Side chain substitutions in a minibinder against acylphosphatase

The target is an acylphosphatase from an Acidobacteriota bacterium.

Target sequence: MPREQRHIHIHGKVQGVGYRFFATRVARRLGLKGFIQNNRDGSVEATVEGEKSAIDEWIEELKEGPRYAEVTKIDQESKDFSGKLGDFDVKF

Starting minibinder, 64 residues: HNNVNFEALSPEYQEVIIEIREMLQEYVGEEKHRELMDKVYEMVEQGVSPAEVMNTILTEVDKL

This is the structural model for those sequences.
């Protein structure tokens, strides 16, 4: 399966609702590398890397999100796989 | 129970504590929730960074 890096920007009610916790658990379960962080404008931003199919599955779960989240838009941009991202963690 | 004054914590610590508390309700029962929240407060009292607190609890939940 092809591997890639993906940058995503998640909009909606996604801070203070456990979104980063949720996203990180799913990423680790799917064997994905990268990181996720809150932006000052209320959005959430992530960089993720692994097999394309695993990233697609992760994104589908992120559209739902945890119980109190309300996702209105996810912007995505694909990049070449770097192989340099570590275990998926929350950044501050 | 714990000696941490929540309102005196930095916004980043407050955010981490709230986020963990809310998410644990979906993943663990009441006793484990209490156990893990006690661990959160211990780590905060010891000066563990917000990132490390969050990532430690994530790892603990993954073991369940």
């Amino acid at each position: 399966m092809p591997r890639e890096q993906r940058h995503i920007h998640i909009h909606g009610k996604v801070q203070g609702v456990g979104y980063r916790f949720f996203a990180t658990r799913v990423a680790r379960r799917l064997g994905l590398k990268g990181f996720i962080q809150n932006n000052r404008d209320g959005s959430v931003e992530a960089t993720v890397e692994g097999e394309k199919s695993a990233i697609d599955e992760w994104i589908e779960e992120l559209k739902e999100g945890p119980r109190y989240a309300e996702v209105t838009k996810i912007d995505q941009e694909s990049k070449d796989f770097s192989g340099k991202l570590g275990d998926f963690d929350v950044k501050f | 129970h714990n000696n941490v004054n929540f309102e005196a914590l930095s916004p980043e610590y407050q955010e981490v504590i709230i986020e963990i508390r809310e998410m644990l309700q979906e993943y663990v029962g009441e006793e484990k929730h209490r156990e893990l929240m006690d661990k959160v407060y211990e780590m905060v009292e010891q000066g563990v960074s917000p990132a490390e607190v969050m990532n430690t609890i994530l790892t603990e939940v993954d073991k369940l």

All complexes here are computer models, and the binding outcomes are predicted from them rather than measured.

The first mutant combines E19Q in the binder's first helix with D62Y in its third, and it comes out behind the starting design in the prediction. Neither design is placed reliably on the target, so contacts cannot explain the difference. The starting design remains the template, meaning the best design so far, from which the next mutant is made.

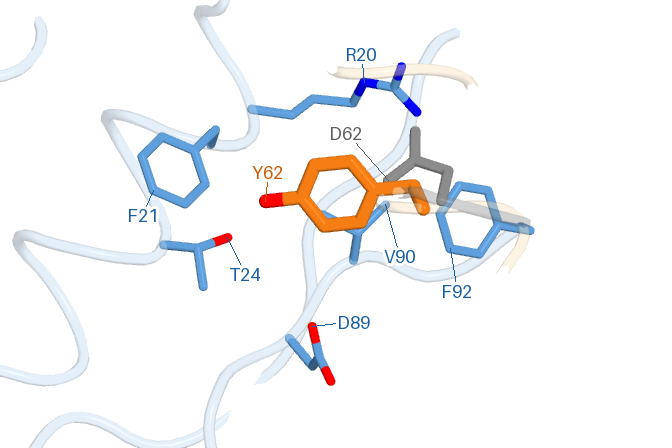
D62Y, with the old side chain in gray, the new one in orange, and target residues including Phe21, Thr24 and Val90 in blue. Each close-up shows one of several predicted models, with close polar atoms joined by dashes; the text goes by what most predictions agree on, which may be fewer bonds.

Pairing T59Y with D62Y, both in helix 3, gives weaker predicted binding. The binding position is again too uncertain to interpret, and both substitutions are dropped.

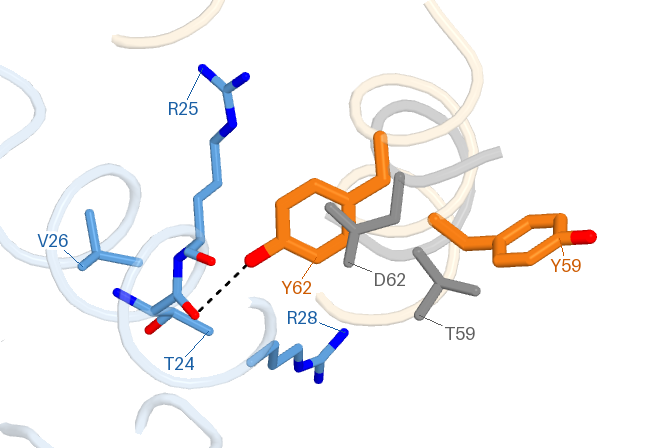
T59Y and D62Y with target residues Thr24, Arg25, Val26 and Arg28.

With L58I, also in helix 3, computed binding goes up sharply. The model now settles on a credible complex, in which the binder's Ile58 rests against Phe21 and Thr24 on a target helix. Leucine and isoleucine are equal in size and both hydrophobic, but isoleucine branches closer to the backbone. That shape may fit this surface better, although there are no trustworthy leucine contacts to compare. This mutant becomes the template.

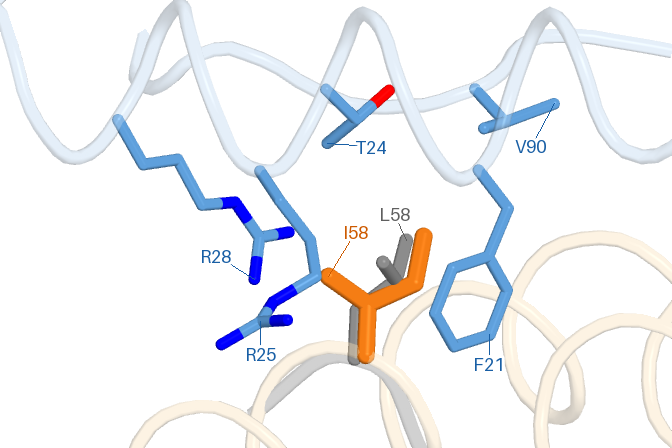
L58I with target residues Phe21, Thr24, Arg25, Arg28 and Val90.

E19S and M23Y, made together in helix 1, are predicted to be harmful. In the template, Glu19 lies against the target's Gly18 and forms a salt bridge with its Arg20, whereas the short, neutral serine only grazes that area. The binder's Met23 touches target Gly18, Phe21 and Pro66. Tyrosine keeps Phe21 but shifts to Phe22 and Arg25, hydrogen bonding to the latter. Meanwhile, binder Ile20 gains contact with target Phe21, and binder Tyr27 loses both Phe21 and Arg25. Either the missing salt bridge or crowding by the new ring could be responsible, and neither substitution is kept.

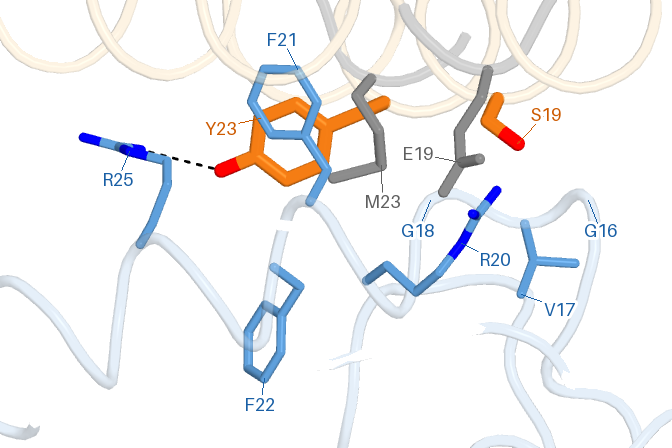
E19S and M23Y with target residues including Gly18, Arg20, Phe21, Phe22 and Arg25.

The mutant carrying E15W and E26K in helix 1 comes out far behind in the prediction. The template's Glu15 makes a salt bridge with target Arg20 and a hydrogen bond to target Asn38, while its Glu26 sits at the fringe of target Pro66 and Arg67. The mutant can no longer be placed with any certainty. A bulky tryptophan may not fit, or lysine may be repelled by Arg67, but the two effects cannot be separated.

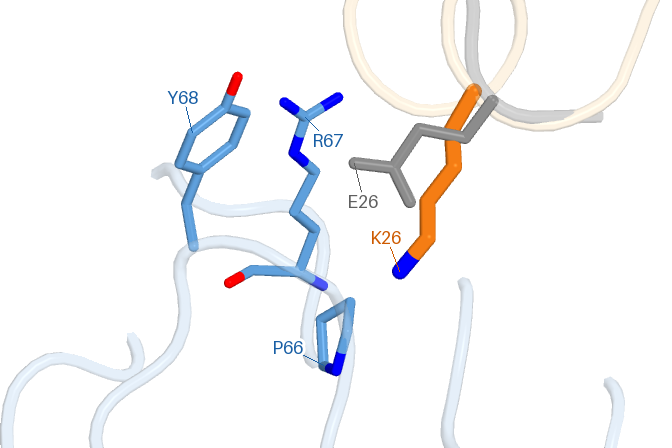
E26K with target residues Pro66, Arg67 and Tyr68.

M23Q makes predicted binding much stronger. Glutamine keeps methionine's contacts with target Gly18 and Phe21 and gives up Pro66, and the binder's Met54 also leaves Phe21. Those losses do not explain a gain. One possibility is that a polar amide of similar length suits the backbone around the target's glycine better than methionine does. The template now carries L58I and M23Q.

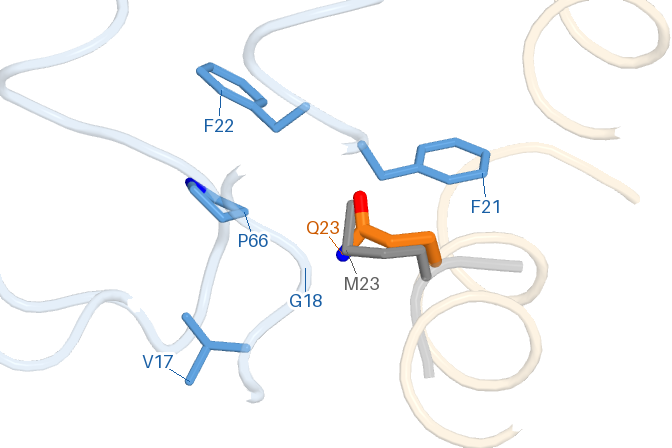
M23Q with target residues Val17, Gly18, Phe21, Phe22 and Pro66.

Computed binding goes down with N55S in helix 3. The binder's Asn55 lies along the target loop residues Asp89 and Val90 and hydrogen bonds to the Val90 backbone. Serine trades these contacts for hydrogen bonds to target Arg28. Elsewhere, binder Glu19 loses its hold on target Gly16 and binder Ala51 leaves target Phe92, while binder Glu15 and Met54 gain contacts with target rings. On this template the exchange seems a poor one, and asparagine stays.

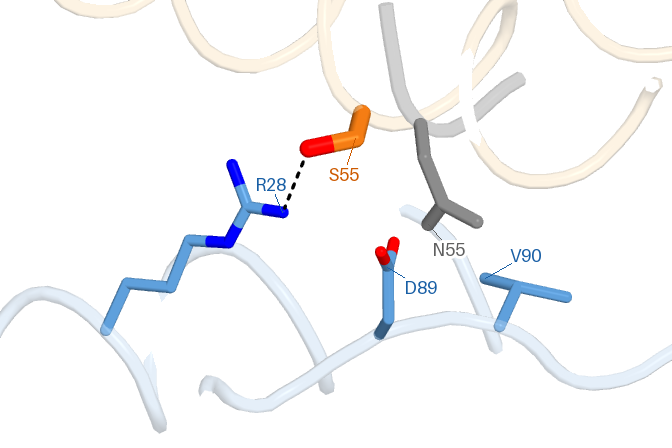
N55S with target residues Arg28, Asp89 and Val90.

P50R, in helix 3, is predicted to be harmless, with no clear benefit. Arginine leans on target Phe92 just as proline does. Binder Met54 gains target Phe21 and Phe92, while binder Glu12 loses Phe92 and binder Glu15 loses its links to target Arg20 and Asn38. These shifts may roughly cancel, and the template keeps its proline.

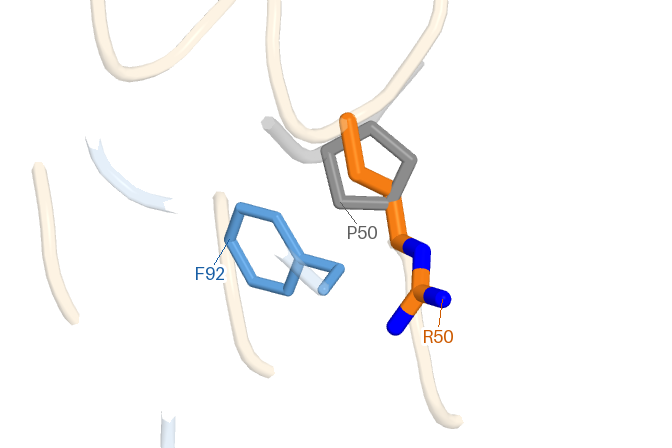
P50R with target residue Phe92.

With N55Y, predicted binding is much weaker. Tyrosine reaches target Arg28, Asp87 and Asp89, with hydrogen bonds to the first two, but lacks asparagine's bond to the Val90 backbone. In the binder's first helix, Glu15 and Glu19 lose their hydrogen bonds to target Asn38 and Gly16, respectively. The large ring may make its own contacts at the expense of how the rest of the binder sits, and it is not retained.

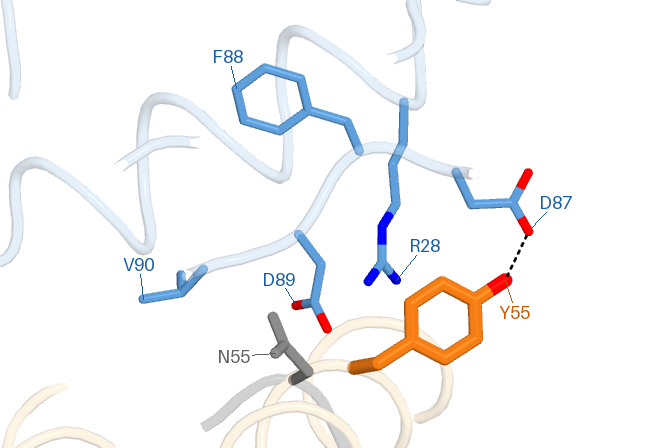
N55Y with target residues Arg28, Asp87, Phe88, Asp89 and Val90.

Q23E is predicted to be very harmful. Glutamate touches the same target residues as glutamine, Gly18 and Phe21, although binder Glu12 loses target Phe92, binder Glu19 loses target Gly16, and binder Met54 gains contacts. Since the two side chains have nearly the same shape, chemistry is the likely cause. A negative charge is costly to shield from water beside an aromatic ring, and glutamate also lacks the amide's hydrogen bond donor.

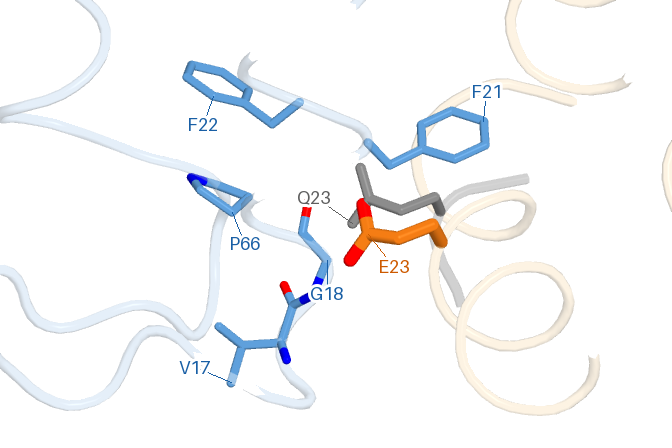
Q23E with target residues Val17, Gly18, Phe21, Phe22 and Pro66.

N55Q sends computed binding down steeply. Glutamine retains the amide but carries it one carbon farther out, where it hydrogen bonds to target Asp89 and no longer meets Val90. Binder Ile57 also comes off target Phe21, and binder Glu19 off target Gly16. Serine, tyrosine and glutamine all forfeit the Val90 backbone bond, which suggests that asparagine's reach suits this template.

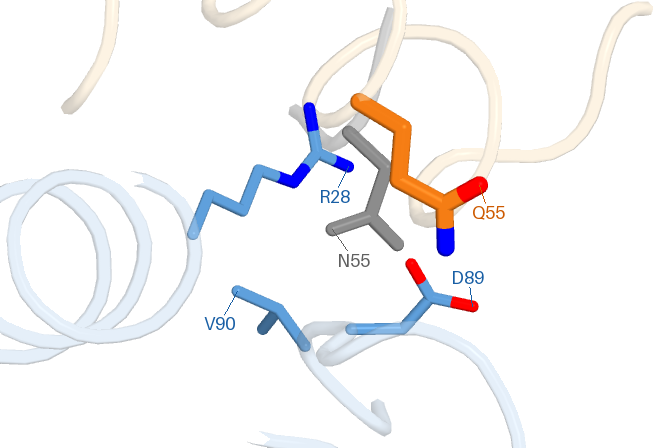
N55Q with target residues Arg28, Asp89 and Val90.

The next mutant joins E15S and E22V in helix 1, and it comes out ahead in the prediction. Serine gives up Glu15's salt bridge to target Arg20 and hydrogen bond to target Asn38, and only brushes the arginine. At binder position 22, a glancing contact with target Gly16 becomes one with Val17. Binder Glu19 also loses its bond to the Gly16 backbone. The contacts do not account for the gain, though having fewer charged groups at the interface may help. Both substitutions enter the template.

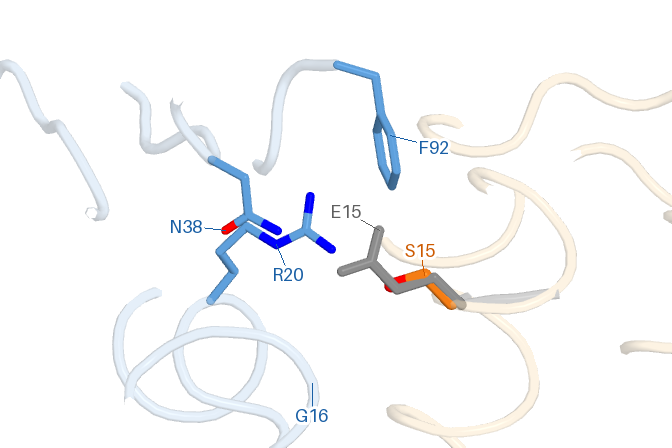
E15S with target residues Gly16, Arg20, Asn38 and Phe92.

Together, E19D and N55S are predicted to be helpful. The binder's Asp19 keeps the salt bridge with target Arg20, lets go of Gly16 and adds a hydrogen bond to the Gly18 backbone. The shorter acid may draw helix 1 closer, since binder Ser15 now hydrogen bonds to Arg20, and binder Ile18 and Val22 settle against target Gly16 and Val17. Binder Ser55 again swaps the target's Asp89 and Val90 for Arg28. Binder Thr59 loses its bond to that arginine, and binder Tyr27 and Val61 leave target Arg25. Because N55S alone is unfavorable on the earlier template, aspartate is the likelier source of the gain, though the two may cooperate. Both are carried forward.

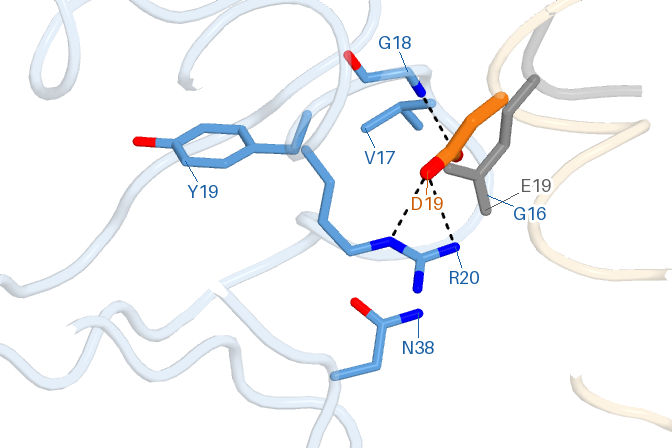
E19D with target residues including Gly16, Val17, Gly18 and Arg20.

E12D, in helix 1, leaves predicted binding about the same. Either acid lies against target Phe92 and no other contacts change, so side chain length seems to matter little here. The template keeps Glu12.

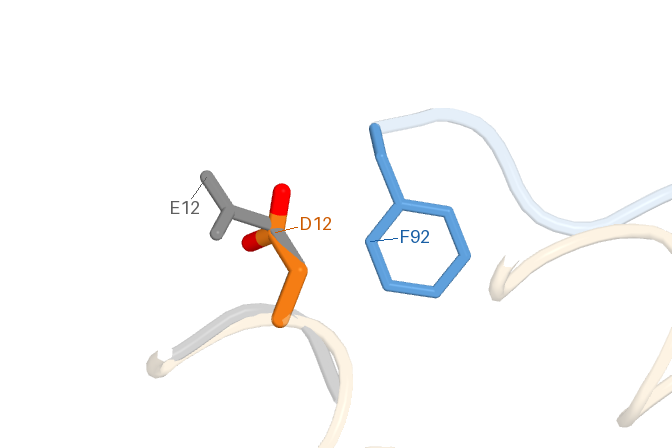
E12D with target residue Phe92.

D19E, which restores the original glutamate, comes out far behind in the prediction. Aspartate's interactions with target Gly18 and Arg20 disappear, leaving only a faint contact with Pro66, and binder Val61 loses target Phe21. This mutant isolates binder position 19 and shows that the current template depends on aspartate. Glutamate does reach Arg20 in earlier templates, so the preferred length probably depends on the surrounding substitutions.

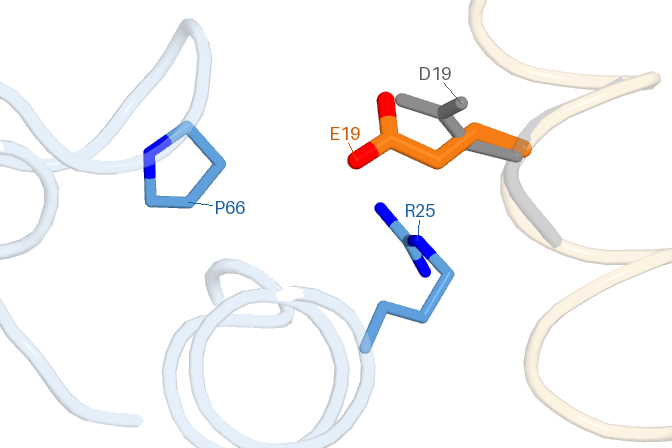
D19E with target residues Arg25 and Pro66.

Q23M, another return to a starting residue, makes predicted binding much weaker. Methionine keeps target Phe21 but loses Gly18, and the binder sits differently on the target. This supports the idea that glutamine helps set the binder's position, and Gln23 stays.

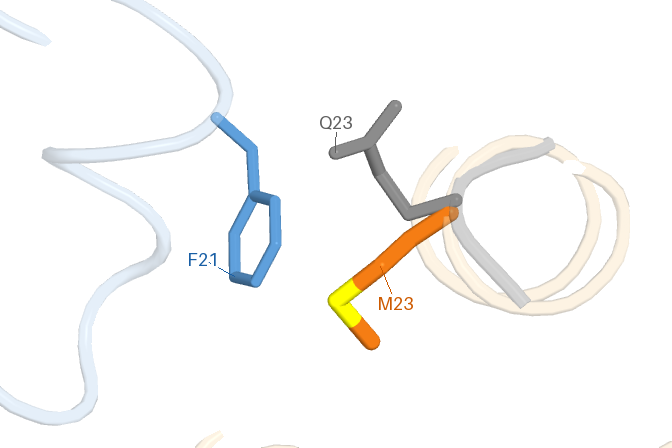
Q23M with target residue Phe21.

The best design overall carries E15S, E19D, E22V, M23Q, N55S and L58I. Its predicted binding is far stronger than that of the starting design, and its interface is modelled with confidence.

Final sequence: HNNVNFEALSPEYQSVIIDIRVQLQEYVGEEKHRELMDKVYEMVEQGVSPAEVMSTIITEVDKL

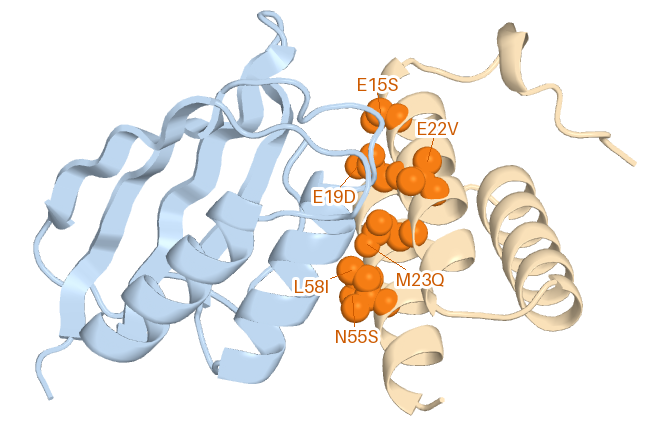
The whole final complex, with the target in pale blue, the binder in pale orange and the side chains that differ from the start as orange spheres.

The predictions favor a binder that surrounds the target's Phe21 with largely hydrophobic side chains, here Ile20 and Tyr27 from helix 1 and Met54, Ile57, Ile58 and Val61 from helix 3. At binder position 58, isoleucine is strongly preferred to leucine. Two polar binder residues also carry the interface: a neutral glutamine at 23, against target Gly18 and Phe21, and a short aspartate at 19, which engages both the Gly18 backbone and Arg20.

Around that center, the predictions favor serine at binder position 15 and valine at 22, tested only as a pair. Binder position 55 suits a compact polar residue, either asparagine bonded to target Val90 or, alongside Asp19, serine bonded to target Arg28. The final model also links binder Glu26 to the backbone of target Arg67 and binder Asp62 to target Arg25, though neither is tested alone. Binder positions 12 and 50, beside target Phe92, tolerate the substitutions tried.

The predictions argue against methionine or glutamate at binder position 23, glutamine or tyrosine at 55, and glutamate at 19 once the other substitutions are in place. Every mutant that introduces a large aromatic residue also falls behind, though most carry a second substitution. In these models, the target responds best to small adjustments of branching, length and polarity.